# Side-chain changes in a minibinder against an HD domain-containing protein

The target is an HD domain-containing protein from a Saprospiraceae bacterium, and the binder is a 63-residue miniprotein. All structures and binding changes here are computed, with each variant judged by its predicted interface rather than by measurement.

Target sequence: MNKNGSQITYFSLSTKLVEQAAEHVLNLLSDNLPPEFIFHNQRYTVQTVHAVTQISEAEEMHLHDRFILQIAAWFHHTGFINTNTHHRSESVRLMQEFMQRHEVDEDAINLVSQTIMHSASAWDATTSYDMILYDADWYFLSASNFKEMLERKKEEMVLLHGKLSPLEWSDFIDECFVKHKYLTNYGQEFLNNRRRINYFNYKKMPESEWSFDREQRSISRSFLS

Starting design: MKKKYTDEEIDILFKLARKLRDKGIDVDLEELEKKYPNSDFPQLAIALISIVNNELEEEEEEE

Predicted structure:
């Protein structure tokens, strides 16, 4: 069948390849991910995969573009198995090894690589792939499991750094609810509303019910003032 | 503690996802999360379902 317009088809991409990527990444994380990563783990990854699928469908991305996004989402945090810093570069290396073993087109591998790297910040996100994965990477702000995910983030920061820095936590919360903006039309139209609800519910909770250590937070506020 | 899934369990989950699709059962993530609140299963199930749903569109493009 002929395709009209600018759609790009990568013949080495298929649902079967995405299934193989899913199996590969799930095993990679379960076998190798340090136990301190209770936020950046399998749950985060599968939630991000769900999010890229939802966003890419709503943005009317073509089938092979959605394959690119799903593979990028599966791999984008796998680098944490080997490094705490620059993990996206390691994620790209792990993704490239997998896709090369499956004889995937080099142009597709390069596109997944760029998407993993440039979706890390709103500043670097220039393509639809970058923007969709960026929004998916922040999807937890709008998810029904938001409270659990936020608690996991706080605990992970403690596990990785030995102590919750009140400044780091405050900076993260500001990023989530003050500085963060979804980049896609779907994110702006639908995910923003869900994020506002989650933030409203977060602010309504008594401090004793929050994941935050009230004593640590009080100490950091005192220290910062 | 995170649940580890074997290769066989992942294959079974993909087969289940295809059965749900073939029966036209729409899976609601929020309902699954309420039912399994302390498990990765809801997010995993939805992610795998989203993958297998591409097969229908993929078949149409080949025809």
């Amino acid at each position: 069948m002929n395709k009209n317009g600018s759609q790009i088809t990568y013949f080495s991409l298929s649902t079967k390849l995405v299934e193989q990527a899913a199996e590969h990444v799930l095993n990679l994380l379960s076998d190798n991910l340090p136990p301190e990563f209770i936020f950046h783990n399998q749950r985060y990854t599968v939630q991000t995969v769900h999010a890229v699928t939802q966003i890419s469908e709503a943005e009317e991305m073509h089938l092979h573009d959605r394959f690119i996004l799903q593979i990028a989402a599966w791999f984008h945090h796998t680098g944490f198995i080997n490094t705490n810093t620059h993990h996206r570069s390691e994620s790209v290396r792990l993704m490239q090894e997998f896709m090369q073993r499956h004889e995937v087109d080099e142009d597709a591998i390069n596109l997944v690589s760029q998407t993993i790297m440039h979706s890390a910040s709103a500043w670097d996100a220039t393509t639809s792939y970058d923007m969709i994965l960026y929004d998916a990477d922040w999807y937890f702000l709008s998810a029904s499991n938001f409270k659990e995910m936020l608690e996991r983030k706080k605990e992970e920061m403690v596990l990785l750094h030995g102590k919750l820095s009140p400044l780091e936590w405050s900076d993260f919360i500001d990023e989530c609810f003050v500085k963060h903006k979804y980049l896609t039309n779907y994110g702006q139209e639908f995910l923003n509303n869900r994020r506002r609800i989650n933030y409203f519910n977060y602010k309504k909770m008594p401090e004793s019910e929050w994941s935050f250590d009230r004593e640590q937070r009080s100490i950091s506020r005192s220290f910062l003032s | 503690m995170k649940k580890k899934y074997t290769d066989e369990e992942i294959d079974i989950l993909f087969k289940l996802a295809r059965k749900l699709r073939d029966k036209g059962i729409d899976v609601d993530l929020e309902e699954l999360e309420k039912k399994y609140p302390n498990s990765d299963f809801p997010q995993l199930a939805i992610a795998l379902i989203s993958i297998v749903n591409n097969e229908l569109e993929e078949e149409e493009e080949e025809e």

The starting design lays its third helix along a largely helical face of the target. On this helix, Asp40 forms a salt bridge with target Arg43, Leu44, Ala47 and Ile51 cover nonpolar side chains, and the far end reaches target Leu63 and Arg66. Binder helix 1 runs past target Glu19, Glu23 and Asn27, while helix 2 touches target Ser144. Each mutant is made from, and compared with, the current lead, which at first is this design.

## Contacts with target Arg43, Glu19 and Leu26

With binder Ser39 changed to Asp, predicted binding is weaker than for the current lead. Ser39 lies in a loop and hydrogen-bonds to target Arg43 through its backbone. Aspartate could in principle keep that bond, so this contact does not explain the result, and the mutant cannot be placed reliably enough to reveal new ones.

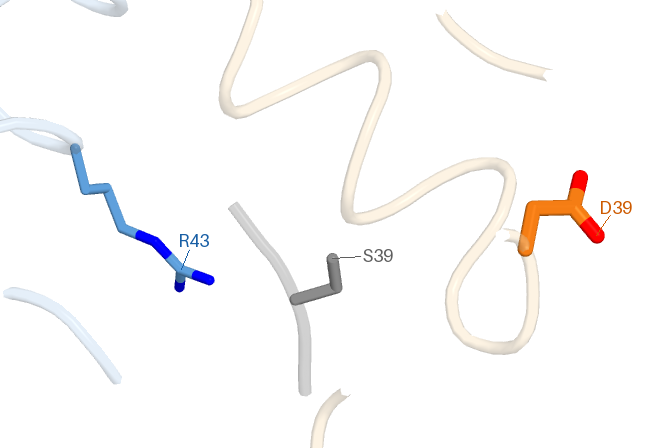
Ser39 to Asp, overlaid on the earlier pose near target Arg43, with the old side chain gray, the new one orange and target residues blue. Throughout, dashed lines are the polar contacts of just the one model drawn; the discussion ignores those that don't recur across predictions.

The Arg18 to Phe form of the binder is predicted to grip the target less tightly. Arg18, on helix 1, makes a salt bridge with target Glu19. The mutant's position is uncertain, but an uncharged ring cannot replace that pairing, which probably accounts for the loss.

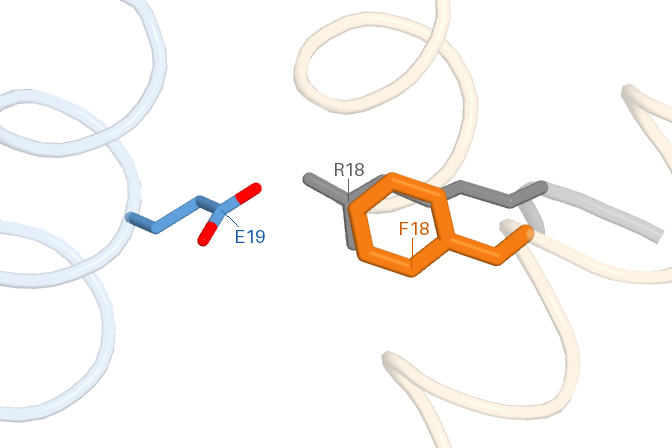
Arg18 to Phe beside target Glu19.

Changing Leu44 to Gln reduces modelled binding. Leu44, on helix 3, rests against target Leu26. No dependable arrangement emerges for the mutant, though a polar amide is likely a poor substitute in a contact between two leucines. The starting design remains the lead.

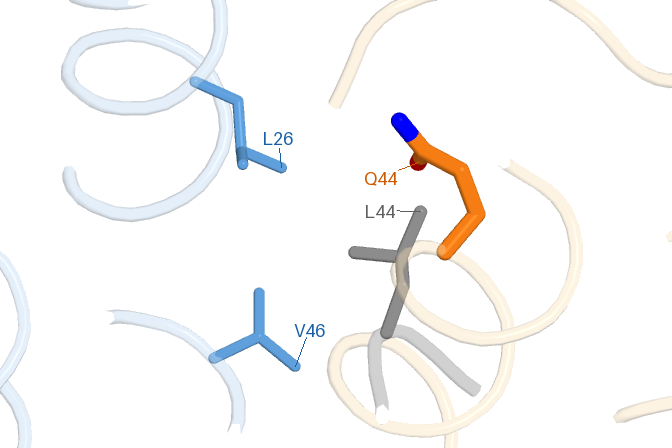
Leu44 to Gln with target Leu26 and Val46.

## The binder's N-terminal loop

Predicted affinity after Lys2 to Met stands above that of the current lead. Lys2 has no lasting contact with the target, whereas Met2 settles against target Leu29, Ser30, Leu33, Asn41 and Gln42. A flexible, uncharged side chain seems to suit this partly nonpolar patch, giving the loop an anchor. Elsewhere, binder Asn54 gains a hydrogen bond to target Arg66. Met2 is carried forward.

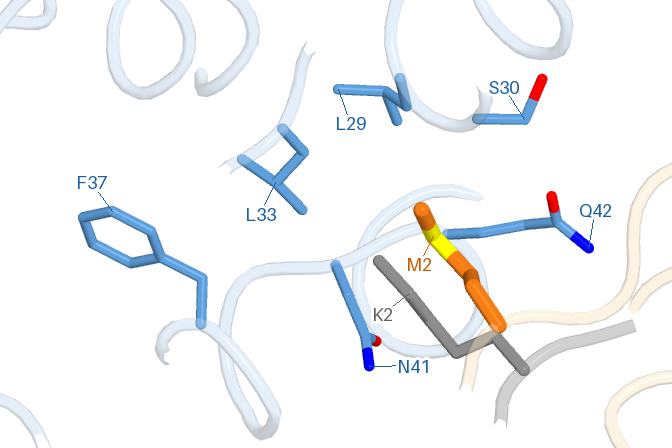
Lys2 to Met among target Leu29, Ser30, Leu33, Phe37, Asn41 and Gln42.

## The middle of helix 3 and the neighbouring helices

In the Val52 to His mutant, the modelled interaction is greatly weakened. Val52, on helix 3, only grazes target Thr15 and Glu19, and the histidine mutant has no well-defined placement. So marginal a contact does little to explain so large a loss.

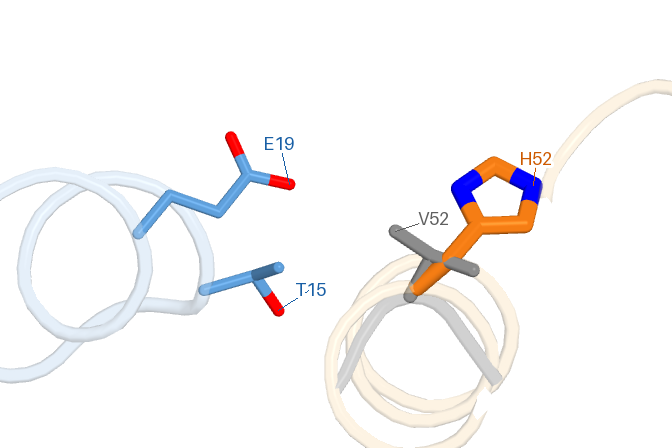
Val52 to His near target Thr15 and Glu19.

Under Val52 to Ala, expected affinity goes down, though less steeply than with histidine, and the complex is again poorly defined. Since both a larger and a smaller side chain fare worse, valine may provide a fit that supports the binder's own fold or the seating of helix 3.

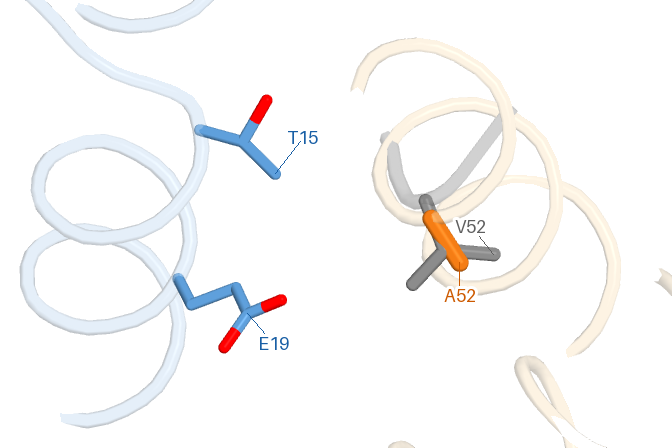
Val52 to Ala near target Thr15 and Glu19.

Computed binding strength for Ser50 to Leu is far lower than for the current lead. Ser50, on helix 3, sits against target Thr53 and hydrogen-bonds to it. Leucine removes the hydroxyl and adds bulk, either of which could unseat the helix, but the mutant's geometry is too uncertain to tell which matters.

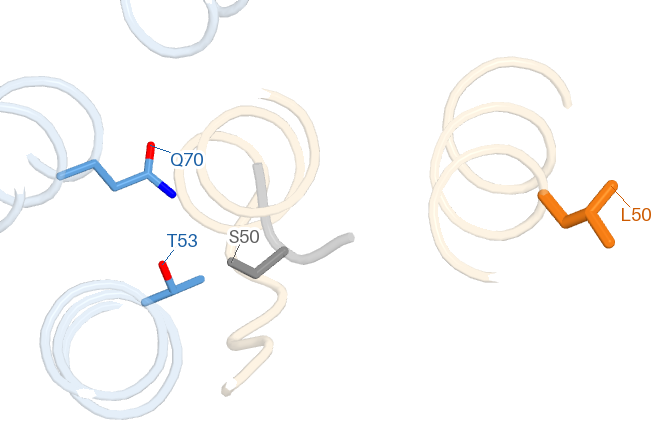
Ser50 to Leu, overlaid on the earlier pose, with target Thr53 and Gln70.

The Ile51 to Tyr form is expected to hold the target much less tightly. Ile51, next along the helix, lies against target Val18 and Trp74. The mutant yields no trustworthy complex, and a long ring tipped with a hydroxyl plausibly fits this nonpolar site badly.

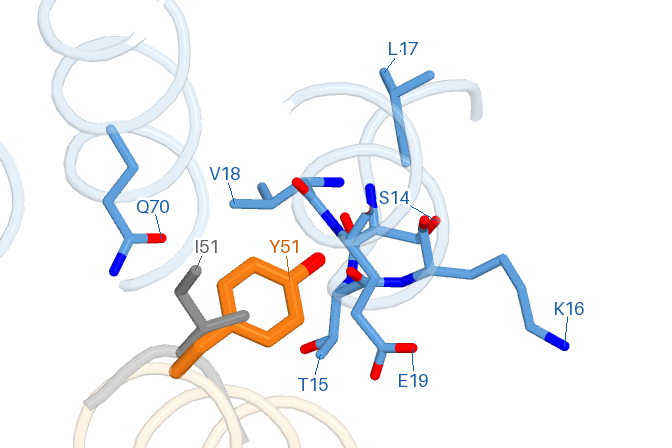
Ile51 to Tyr, overlaid on the earlier pose, with target residues Ser14 through Glu19 and Gln70.

Changing Phe14 to Asn sharply reduces predicted binding. The Phe14 ring projects from helix 1 onto target Glu19. Asparagine is smaller and polar, so it probably gives up nonpolar cover between the helices, although the mutant's own contacts cannot be established.

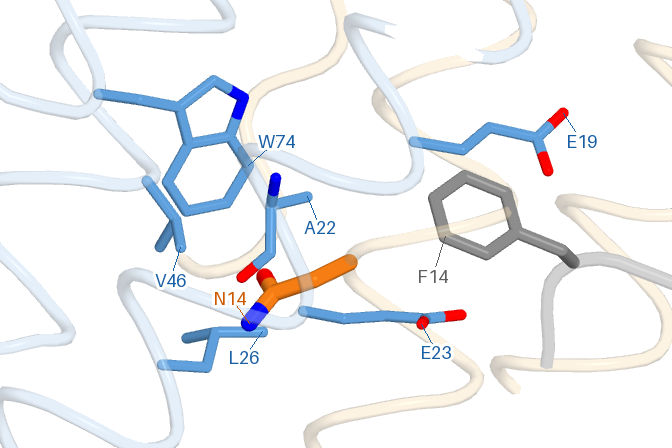
Phe14 to Asn, overlaid on the earlier pose, with target Glu19, Ala22, Glu23, Leu26, Val46 and Trp74.

Modelled affinity after Ile51 to Leu stands far below that of the current lead. Leucine matches isoleucine in size and is similarly hydrophobic, yet this mutant also lacks a reliable placement. Together with the tyrosine result, this suggests that the site at target Val18 and Trp74 depends on shape, including isoleucine's branch next to the backbone.

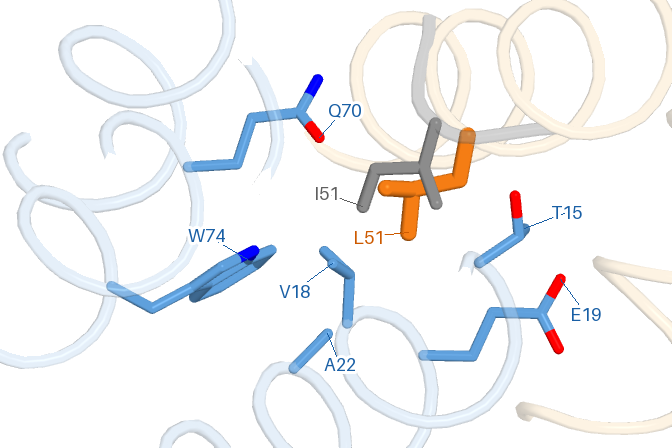
Ile51 to Leu with target Thr15, Val18, Glu19, Ala22, Gln70 and Trp74.

In the Glu33 to Ile mutant, the predicted interaction is much weaker. Glu33, on helix 2, hydrogen-bonds to Ser144 in a target loop. An isoleucine side chain cannot make that bond, a possible reason why the binder no longer settles clearly. The lead still differs from the start only by Met2.

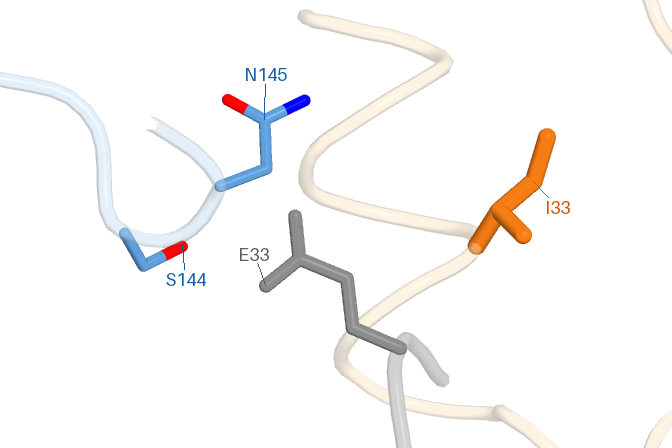
Glu33 to Ile, overlaid on the earlier pose, near target Ser144 and Asn145.

## Contacts along helices 1 to 3

Under Asn54 to Gln, predicted affinity goes up substantially. Asn54, on helix 3, touches target Leu63 and Phe67 and hydrogen-bonds to Arg66 and Gln70. Gln54 keeps only the Leu63 contact and the bond to Gln70. Elsewhere, binder Phe14 gains target Ala22 and binder Gln43 meets target Arg43, while binder Asp11 approaches the like-charged target Glu19. Binder Met2, Ala47 and Glu57 lose contact with target Ser30, Val49 and Leu63, respectively.

These exchanges do not obviously account for the gain. The longer side chain may let the amide reach Gln70 with the helices better seated. Gln54 joins Met2 in the lead.

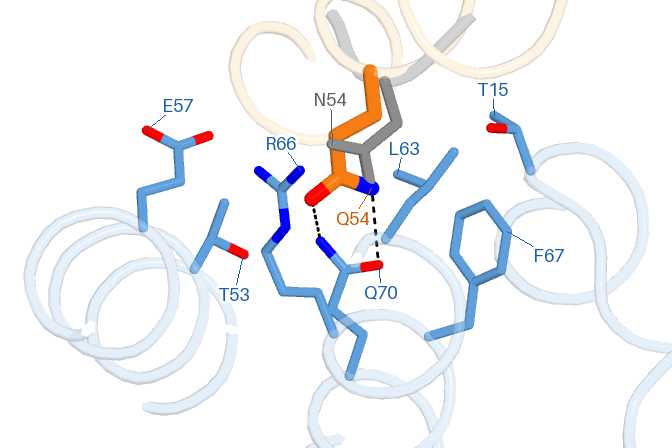
Asn54 to Gln with target Thr15, Thr53, Glu57, Leu63, Arg66, Phe67 and Gln70.

Binding strength for Ile10 to Gln is predicted to be far lower than for the current lead. Ile10, on helix 1, nestles against target Glu23 and Leu26. The mutant's arrangement is unresolved, but as at binder position 44, a polar amide appears to be a poor replacement for a hydrocarbon beside Leu26.

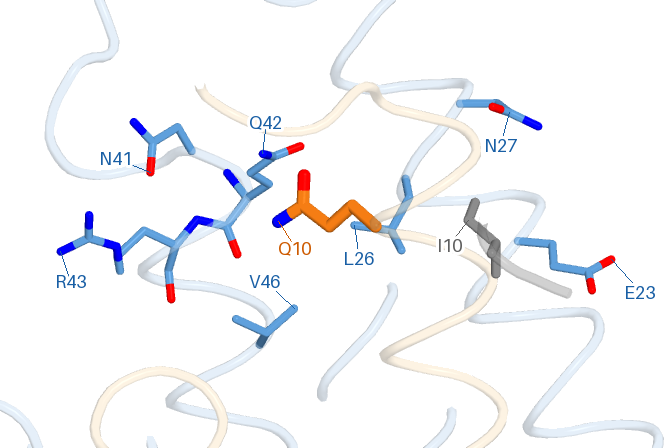
Ile10 to Gln, overlaid on the earlier pose, with target Glu23, Leu26, Asn27, Asn41, Gln42, Arg43 and Val46.

The Glu33 to Tyr form grips the target much less tightly in the prediction and has no dependable orientation. Tyrosine can form hydrogen bonds, yet like isoleucine it fails to stand in for glutamate at target Ser144. Both results suggest that the carboxylate's charge or geometry matters.

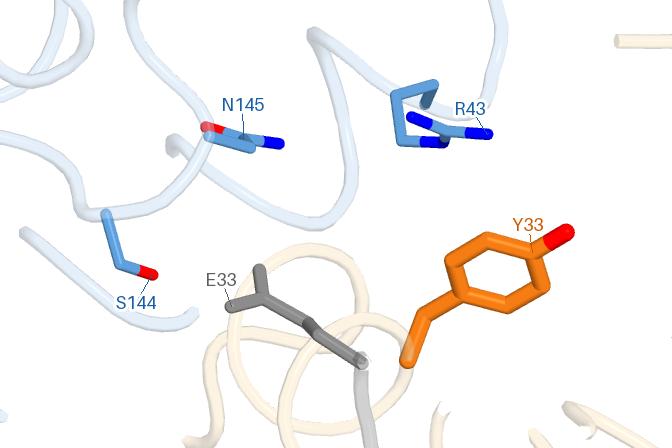
Glu33 to Tyr, overlaid on the earlier pose, with target Arg43, Ser144 and Asn145.

Changing Glu55 to Asp reduces computed binding. Glu55, on helix 3, touches target Thr15 and lies near the like-charged Glu19. Asp55 keeps both features and adds a hydrogen bond to Thr15. Binder Glu57 also regains target Leu63, and binder Asp11 moves away from Glu19. However, the Lys3 backbone and Asp40 of the binder both lose hydrogen bonds to target Gln42. These distant losses, or aspartate's weaker preference for helices, may outweigh the gains, and Glu55 stays.

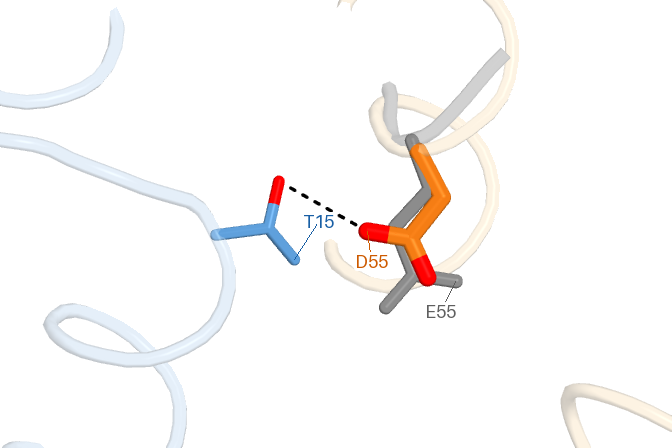
Glu55 to Asp beside target Thr15.

Expected affinity after Asp7 to His stands above that of the current lead. Asp7, on helix 1, hydrogen-bonds to target Asn27. His7 instead lies against target Glu23 and hydrogen-bonds to it, so the benefit may come from replacing an acid with a hydrogen-bond donor beside an acidic surface.

In the neighbouring loop, binder Tyr5 now touches target Leu26 and bonds to Asn27 through its backbone, and Met2 regains target Ser30 as Lys4 leaves it. Binder Ile10 loses target Leu26, and Asp11 no longer sits close to target Glu19. His7 is kept.

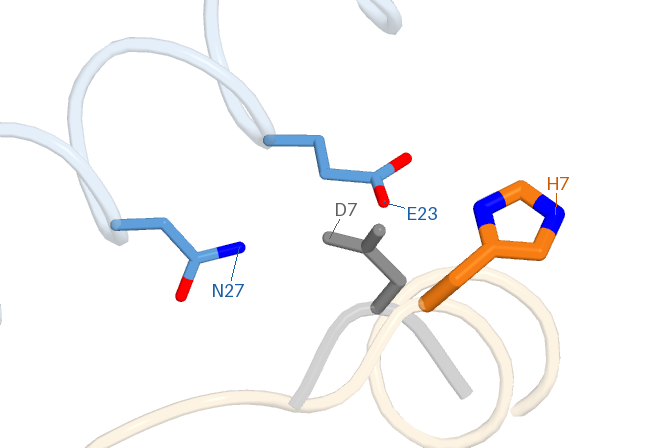
Asp7 to His with target Glu23 and Asn27.

## What the target asks of a binder

The best design combines Lys2 to Met, Asn54 to Gln and Asp7 to His. Its interface is modelled with confidence, and its predicted binding is far stronger than that of the starting design.

Final design: MMKKYTHEEIDILFKLARKLRDKGIDVDLEELEKKYPNSDFPQLAIALISIVNQELEEEEEEE

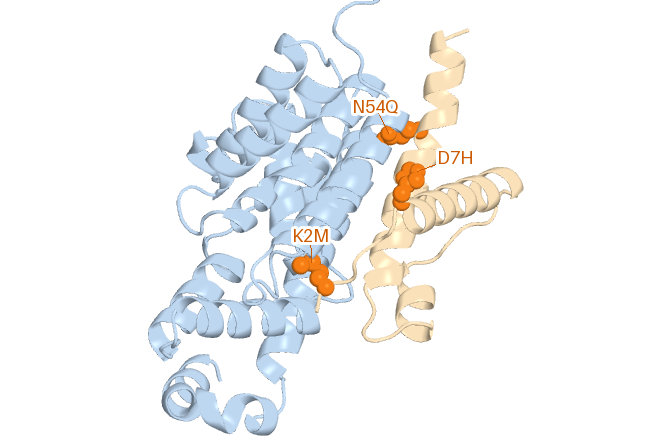
The final complex, with the target pale blue, the binder pale orange and the side chains that differ from the start as orange spheres.

The predictions favor a closely fitted nonpolar centre. In the final model, binder Ile51 meets target Val18, Leu44 meets Val46, Phe14 covers Glu19 and Ala22, and Ile10 rests on Glu23. Met2 extends this packing to the patch at target Leu29 and Leu33. Small Ser50 is preferred against target Thr53, and Val52 and Ser39 are best left unchanged.

Around that centre, the predictions favor well-matched polar groups: binder Gln54 for target Gln70, Glu33 for Ser144, and Arg18 and His7 for the acidic Glu19 and Glu23. The salt bridges from binder Asp40 and Glu57 to target Arg43 and Arg66 are present in both the starting and final models, but are untested.

The predictions argue against polar amides at binder positions 10, 14 and 44, added bulk at 50 to 52, and loss of the charged groups at 18 and 33. Even conservative changes call for care, since Ile51 to Leu and Glu55 to Asp both lower predicted binding while Asn54 to Gln raises it greatly.